The target was a VapC family toxin from a Ktedonobacteraceae bacterium, part of a type II toxin-antitoxin system. Its binding site was a mostly helical surface, with hydrophobic side chains flanked by polar and charged ones.

Target sequence: MNNIVVVDTSVVVKWIVTVSDSDIARALLAEWTNKNVRMLAPTLLVYEAVNSLYKYIRAGQMPLEDAELGLRKVIFPLVTLDNSKEPSFSLRTIALASQFHLPATYDAHYLALAEREGCELWTADT

Starting binder, a nanobody numbered sequentially along its chain: EVQLVESGGGLVQAGGSLRLSCVASGIIIDDNFMAWYRQPPGNERDWVATIIAKFEYYADSVKGRFTVSRDNAKNTLYLQMNSLEPEDTATYYCWDLKYQIWGQGTLVTVSS

Structure prediction before any mutation:
Amino acid sequence: MNNIVVVDTSVVVKWIVTVSDSDIARALLAEWTNKNVRMLAPTLLVYEAVNSLYKYIRAGQMPLEDAELGLRKVIFPLVTLDNSKEPSFSLRTIALASQFHLPATYDAHYLALAEREGCELWTADT
Amino acid sequence: EVQLVESGGGLVQAGGSLRLSCVASGIIIDDNFMAWYRQPPGNERDWVATIIAKFEYYADSVKGRFTVSRDNAKNTLYLQMNSLEPEDTATYYCWDLKYQIWGQGTLVTVSS
Repeated sequence: MNNIVVVDTSVVVKWIVTVSDSDIARALLAEWTNKNVRMLAPTLLVYEAVNSLYKYIRAGQMPLEDAELGLRKVIFPLVTLDNSKEPSFSLRTIALASQFHLPATYDAHYLALAEREGCELWTADT
Repeated sequence: EVQLVESGGGLVQAGGSLRLSCVASGIIIDDNFMAWYRQPPGNERDWVATIIAKFEYYADSVKGRFTVSRDNAKNTLYLQMNSLEPEDTATYYCWDLKYQIWGQGTLVTVSS
């Protein structure tokens, strides 16, 4: 079984956006690709990444062309999207959100995936 | 035959500059994920810089001094190395993720 990490939106958008802690996210990308680490995320990543990049565009921190190029050439080619629709995964996601008293289940999808795969979840969120 | 060939290494004084080239043959490098690594004498291979399409990524030790670029018309990857320090002495390799191939390396020696 290859080395696997789960990555969330906060990490992957920093591969293509330049903000104060992007250097850490970009160094991790280089390390993971060099060591053939498989970068995994739930399909929720697609919606969250697009929304997050749009916020950077509105804030004047990124041109639209760079967001398109970054999604097409960096994020989507490098991240494997998990498309499991097993009810047990959804129920575990709800259980984790409840256990940690989360206001919504979005973060819990990433946690549940990392738990299922027995791997680390990497996030740049506090 | 698919290969990457580095050139441009040599002996340079501290504070000097060198430009390394990595010419690809048998493949088209386009927007590929390509990287420069270096292996100092007696040490492991370290990451230096990566380019994916227009996005450039640098190790902390070289940021601000090194610039990675490519010329698709010449099917060539470059590493511009400025403000060289003795610690930059190493054999430099280029690498392509898509084809998972390494070049043979080019030696850079930085004297004090």

All structures and effects on binding here came from a prediction model, so they are presumably reasonable guesses rather than measurements.

In the starting baseline, the binder's CDR2 residues Ile52, Phe55 and Tyr57 covered target Trp15, Ile16, Leu69, Gly70 and Val74. Binder Asp31, Lys54 and Lys63 formed salt bridges with target Lys73, Asp66 and Asp23, respectively.

The first variant changed tyrosine 57 to serine, and predicted affinity fell. Tyrosine had rested against target Trp15 and Arg26 and hydrogen bonded to the Trp15 backbone. Serine kept only the Arg26 contact, probably being too short to reach further.

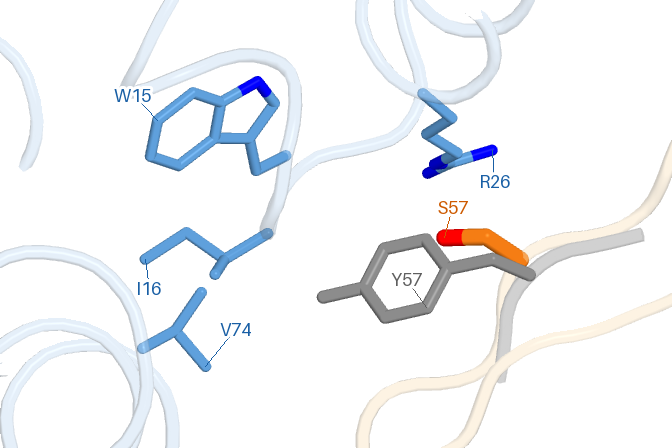
Tyrosine 57 to serine near target Trp15, Ile16, Arg26 and Val74, with the old side chain gray, the new one orange and target residues blue. These views use one predicted model apiece and draw its polar contacts as dashes; the text goes by what most predictions agree on, which may be fewer bonds.

Changing aspartate 31 to asparagine and phenylalanine 33 to valine in CDR1, with glutamate 56 to aspartate in CDR2, was predicted to destabilize the complex greatly. No reliable binding arrangement emerged. The edits removed the charge paired with target Lys73 and the ring lying against target Thr33 and Leu78, while Glu56 had only grazed target Arg26.

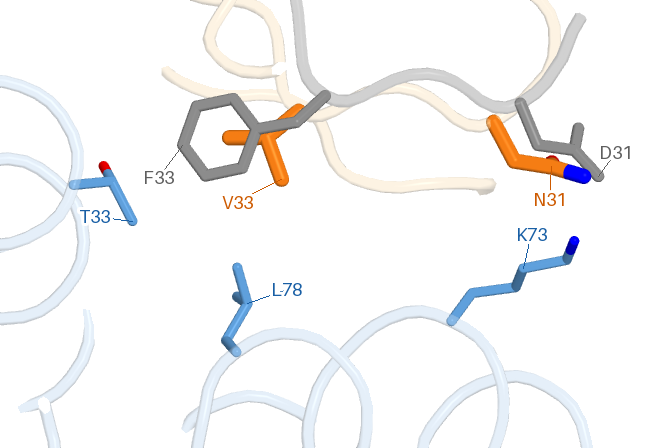
Phenylalanine 33 to valine and aspartate 31 to asparagine, with target Thr33, Lys73 and Leu78.

With aspartate 31 to serine, phenylalanine 33 to glutamate and phenylalanine 55 to leucine, predicted affinity fell sharply. The model could not place this binder with any certainty. Besides giving up the salt bridge, the variant put a charge by target Leu78 and shrank the side chain covering target Ile16, Leu69, Gly70 and Val74. Any of these could have mattered.

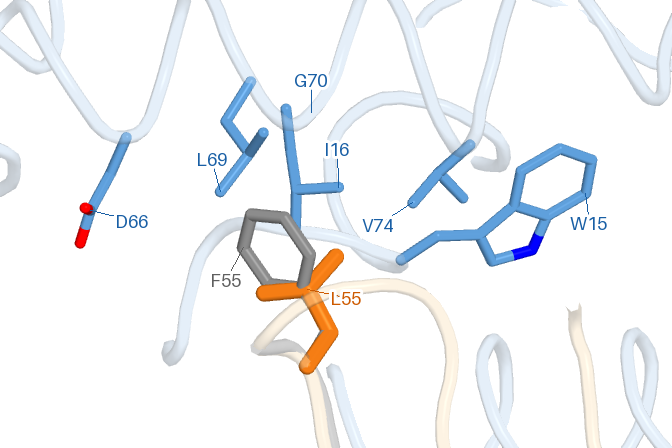
Phenylalanine 55 to leucine, overlaid on the baseline pose, with target Ile16, Leu69, Gly70 and Val74.

Combining phenylalanine 33 to glutamate, isoleucine 52 to valine and tyrosine 57 to arginine lowered predicted affinity steeply, leaving no trustworthy pose. Valine offered less surface to target Val74, and arginine may have been repelled by target Arg26.

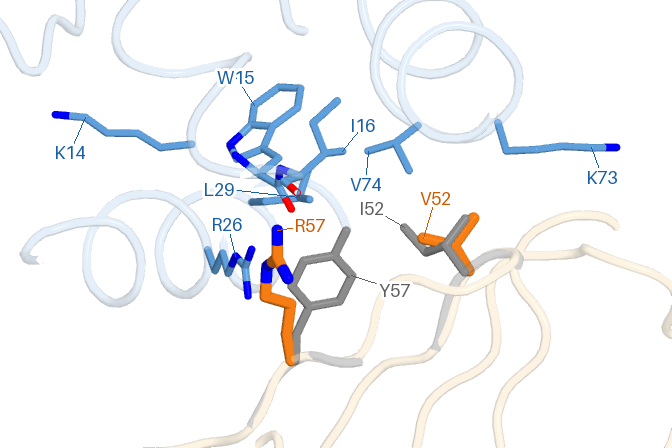
Tyrosine 57 to arginine and isoleucine 52 to valine, overlaid on the baseline pose, with target Trp15, Arg26 and Val74.

Isoleucine 52 to tyrosine, together with phenylalanine 55 to histidine, was predicted to destabilize the complex severely. The binder's position was again unresolved. Both original side chains had touched target Val74, and more polar replacements plausibly suited that greasy patch poorly.

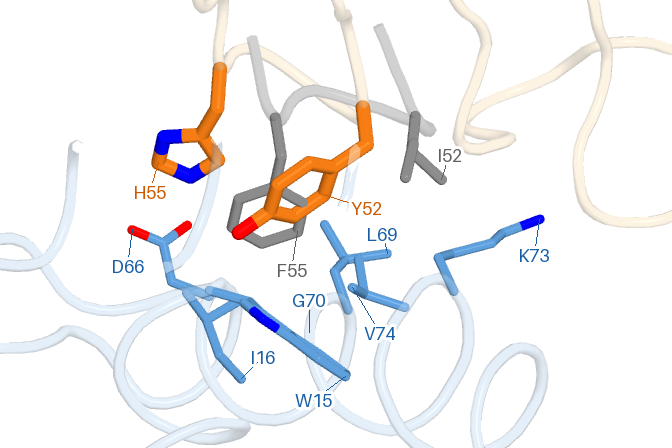
Phenylalanine 55 to histidine and isoleucine 52 to tyrosine, with target Ile16, Leu69 and Val74.

The next variant carried phenylalanine 55 to lysine, tyrosine 57 to glutamate and, in CDR3, leucine 97 to tryptophan. Predicted affinity dropped far below the baseline, with no dependable pose. Charges, which are costly to bury, had replaced both CDR2 rings, though the added bulk at 97, where leucine had only brushed target Leu78, could also have contributed.

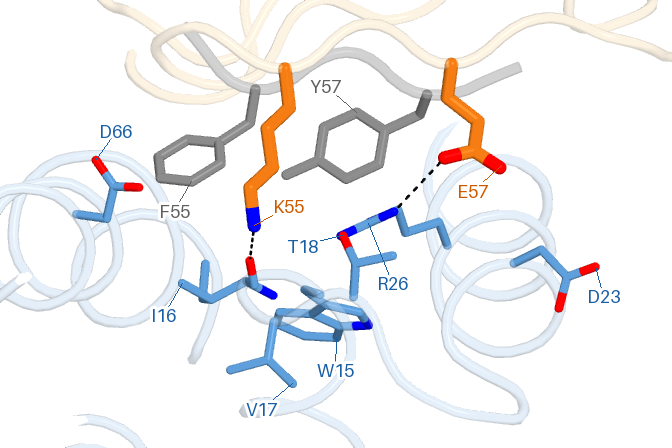
Phenylalanine 55 to lysine and tyrosine 57 to glutamate, with target Trp15, Ile16, Arg26 and Asp66.

Isoleucine 28 to threonine in CDR1, paired with tyrosine 57 to phenylalanine, raised predicted affinity, and this variant became the baseline. Phenylalanine gave up the backbone hydrogen bond but stayed against target Trp15 and Arg26 and reached Leu29. Binder Phe33 also met Leu29, framework Tyr37 hydrogen bonded to the target's Ala30 backbone, and binder Trp95 touched target Asn34. Position 28 made no lasting contact either way, so the ring was the likelier cause, though it was not tested alone.

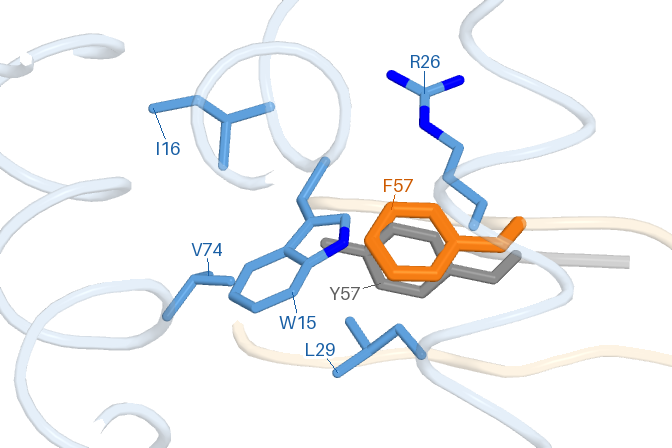
Tyrosine 57 to phenylalanine, with target Trp15, Arg26 and Leu29.

Phenylalanine 55 to leucine and phenylalanine 57 to tryptophan were together predicted to destabilize the complex. Leucine merely skimmed target Asp66 and Leu69, apparently failing to fill the space the ring had occupied, and tryptophan missed target Leu29. Binder Phe33 traded target Thr33 and Leu78 for Val74. A new salt bridge from binder Glu44 to target Lys35 did not make up the difference.

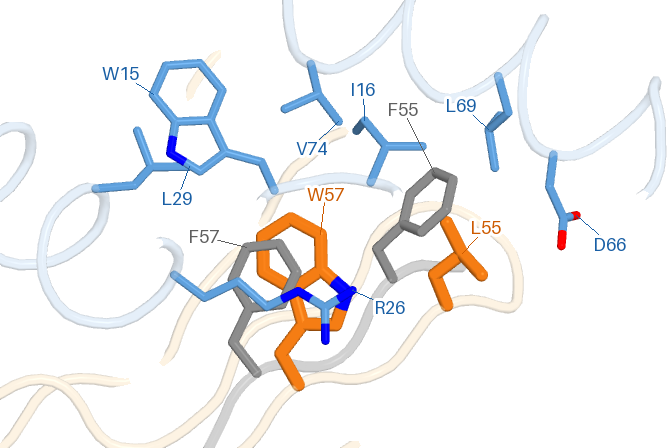
Phenylalanine 55 to leucine and phenylalanine 57 to tryptophan, with target Trp15, Leu29, Asp66 and Leu69.

Predicted affinity fell a long way with phenylalanine 55 to glutamate and glutamate 56 to glycine. Neither new residue held a contact, the binder shifted, and its Asp31 lost the salt bridge to target Lys73. A carboxylate was probably a poor match for a hydrophobic patch beside target Asp66, and glycine may have loosened the loop.

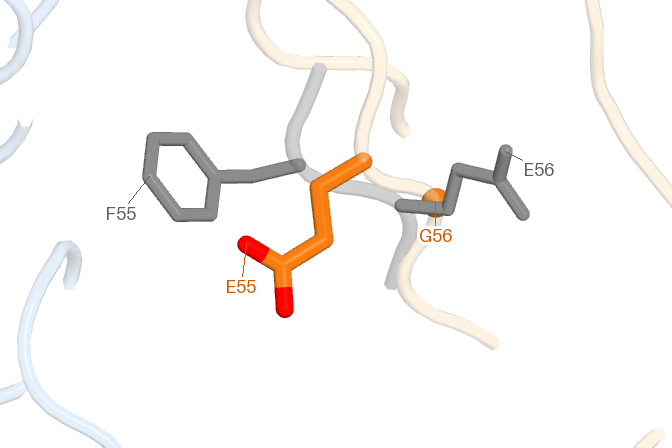
Phenylalanine 55 to glutamate and glutamate 56 to glycine, with the old binder overlaid on the new pose and no target residue near enough to draw.

Aspartate 31 to asparagine, phenylalanine 33 to leucine and phenylalanine 57 to leucine were predicted to destabilize the complex strongly. The neutral asparagine hardly reached target Lys73. Leu33 retained only target Thr33, and Leu57 only target Arg26. With every edited position losing contacts, none could be singled out.

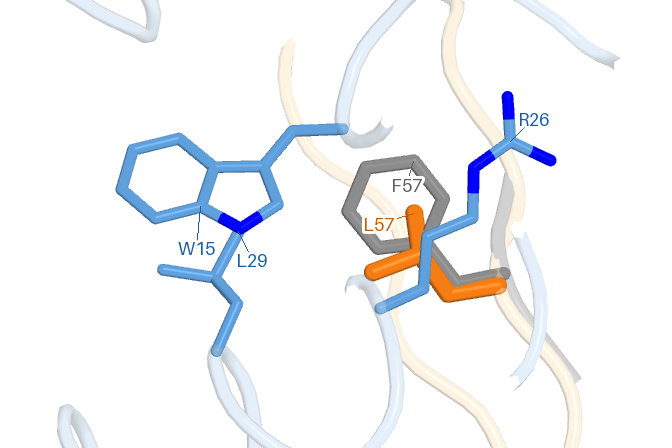
Phenylalanine 57 to leucine, with target Trp15, Arg26 and Leu29.

When phenylalanine 57 to tyrosine was combined with leucine 97 to valine, predicted affinity fell. Tyrosine regained the hydrogen bond to the target's Trp15 backbone and kept the ring's other contacts, but the shorter valine lost leucine's hold on target Thr33. Binder Phe33 also left target Leu29, and binder Tyr37 switched its hydrogen bond from target Ala30 to Asn34. Restoring a hydrogen bond thus did not guarantee a gain.

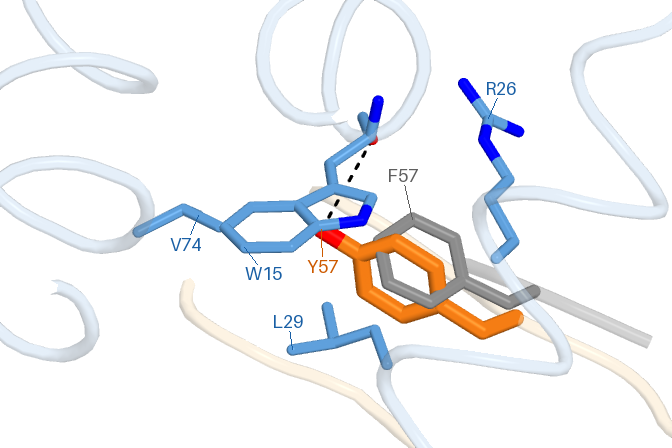
Phenylalanine 57 to tyrosine, with target Trp15, Arg26 and Leu29.

Isoleucine 52 to leucine, alone, caused a large fall in predicted affinity. Leucine still touched target Val74, and the only contact lost was between binder Phe33 and target Leu78, which hardly explains the size of the effect. Isoleucine's branching close to the backbone may have helped shape CDR2.

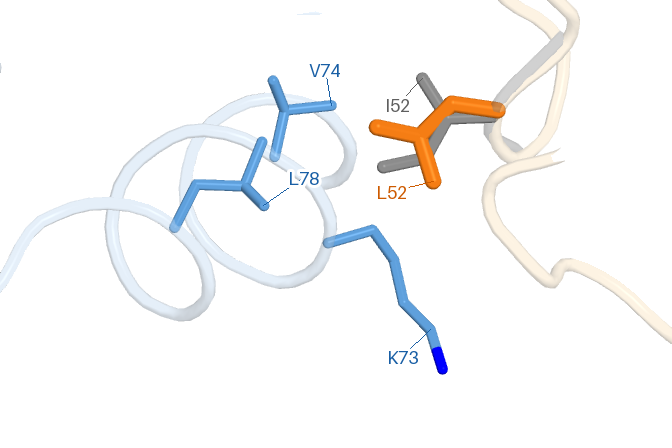
Isoleucine 52 to leucine, with target Lys73, Val74 and Leu78.

Phenylalanine 33 to leucine, by itself, was predicted to stabilize the complex and was carried forward. Leucine kept target Thr33 but gave up Leu29 and Leu78, so its contacts did not account for the gain. The result suggested that the earlier variant containing this leucine had suffered from its edits at 31 or 57, or from the combination.

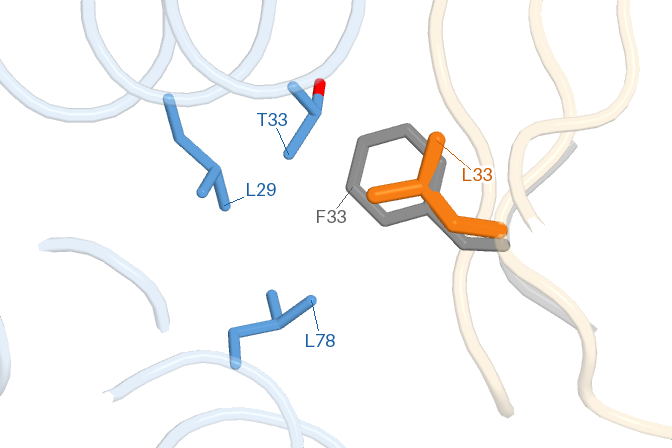
Phenylalanine 33 to leucine, with target Leu29, Thr33 and Leu78.

On this baseline, isoleucine 52 to tryptophan with phenylalanine 57 to tyrosine lowered predicted affinity. Isoleucine had lain against target Val74 and Leu78, whereas tryptophan spread over Ile16, Leu69, Gly70 and Val74, the patch used by binder Phe55. The binder moved, perhaps through crowding. Its Tyr57 touched only target Arg26, and its Asp31 lost the salt bridge.

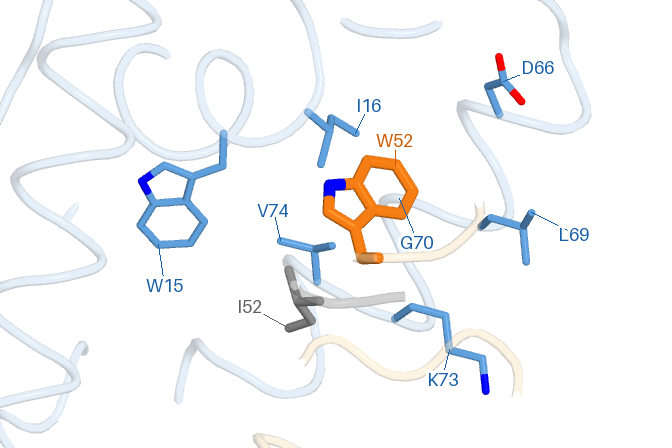
Isoleucine 52 to tryptophan, with target Ile16, Leu69, Gly70 and Val74.

Predicted affinity rose with threonine 28 to isoleucine, phenylalanine 57 to histidine and leucine 97 to tyrosine, and all were kept. Histidine lost target Leu29 but held Trp15 and Arg26 and hydrogen bonded to the Trp15 backbone. Tyr97 extended from target Thr33 to Leu78, which binder Leu33 now touched too. The restored Ile28 stayed off the interface, and binder Gln100 lost a hydrogen bond to target Asn36. The gain plausibly came from a compact polar ring at 57, fuller coverage of Leu78, or both.

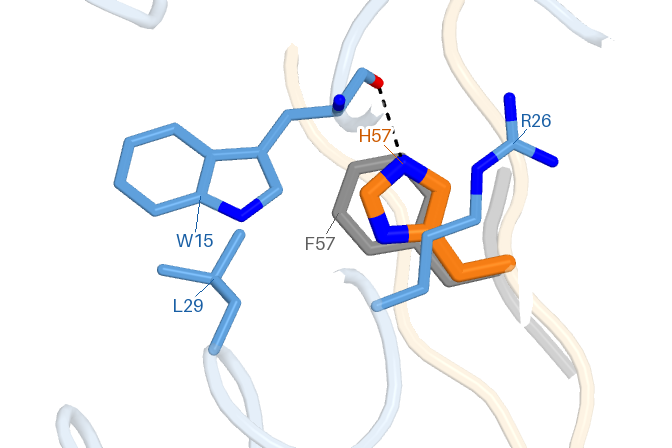
Phenylalanine 57 to histidine, with target Trp15, Arg26 and Leu29.

Aspartate 31 to glutamate left predicted affinity essentially unchanged, and the baseline kept aspartate. Both acids lay against target Lys73 and formed the salt bridge, the flexible lysine presumably accommodating either length.

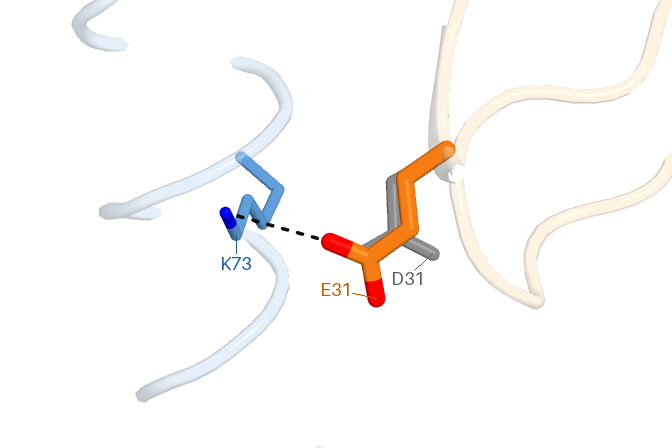
Aspartate 31 to glutamate, with target Lys73.

The best design therefore differed from the start by phenylalanine 33 to leucine, tyrosine 57 to histidine and leucine 97 to tyrosine. Its predicted affinity was far higher, and the model was confident of its interface.

Final sequence: EVQLVESGGGLVQAGGSLRLSCVASGIIIDDNLMAWYRQPPGNERDWVATIIAKFEHYADSVKGRFTVSRDNAKNTLYLQMNSLEPEDTATYYCWDYKYQIWGQGTLVTVSS

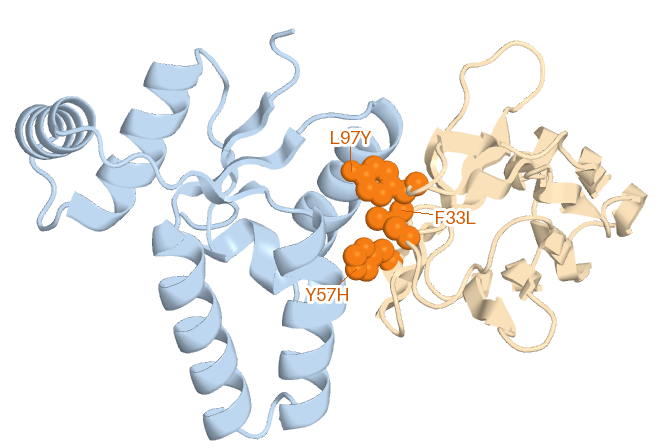
The final complex, with the target pale blue, the binder pale orange and side chains that differ from the start as orange spheres.

Overall, the predictions favored a hydrophobic CDR2 core, with binder Ile52 against target Val74 and Phe55 over target Ile16, Leu69, Gly70 and Val74. Every variant replacing either fared worse, although only the leucine at 52 was tested alone. At binder position 57 they favored a modest ring, histidine or phenylalanine, against target Trp15 and Arg26, with the hydrogen bond optional. Near target Thr33 and Leu78, they favored binder Leu33 and, as part of a combined change, Tyr97. Either acid at binder position 31 suited target Lys73. The salt bridges from binder Lys54 and Lys63, and the contacts of binder Tyr37 and Trp47 around target Ala30, were present in the final design but never tested directly.

The predictions argued against shrinking 57 to serine or reshaping 52, and, on the evidence of combined edits, against neutralizing 31 or placing charges at 33, 55 or 57.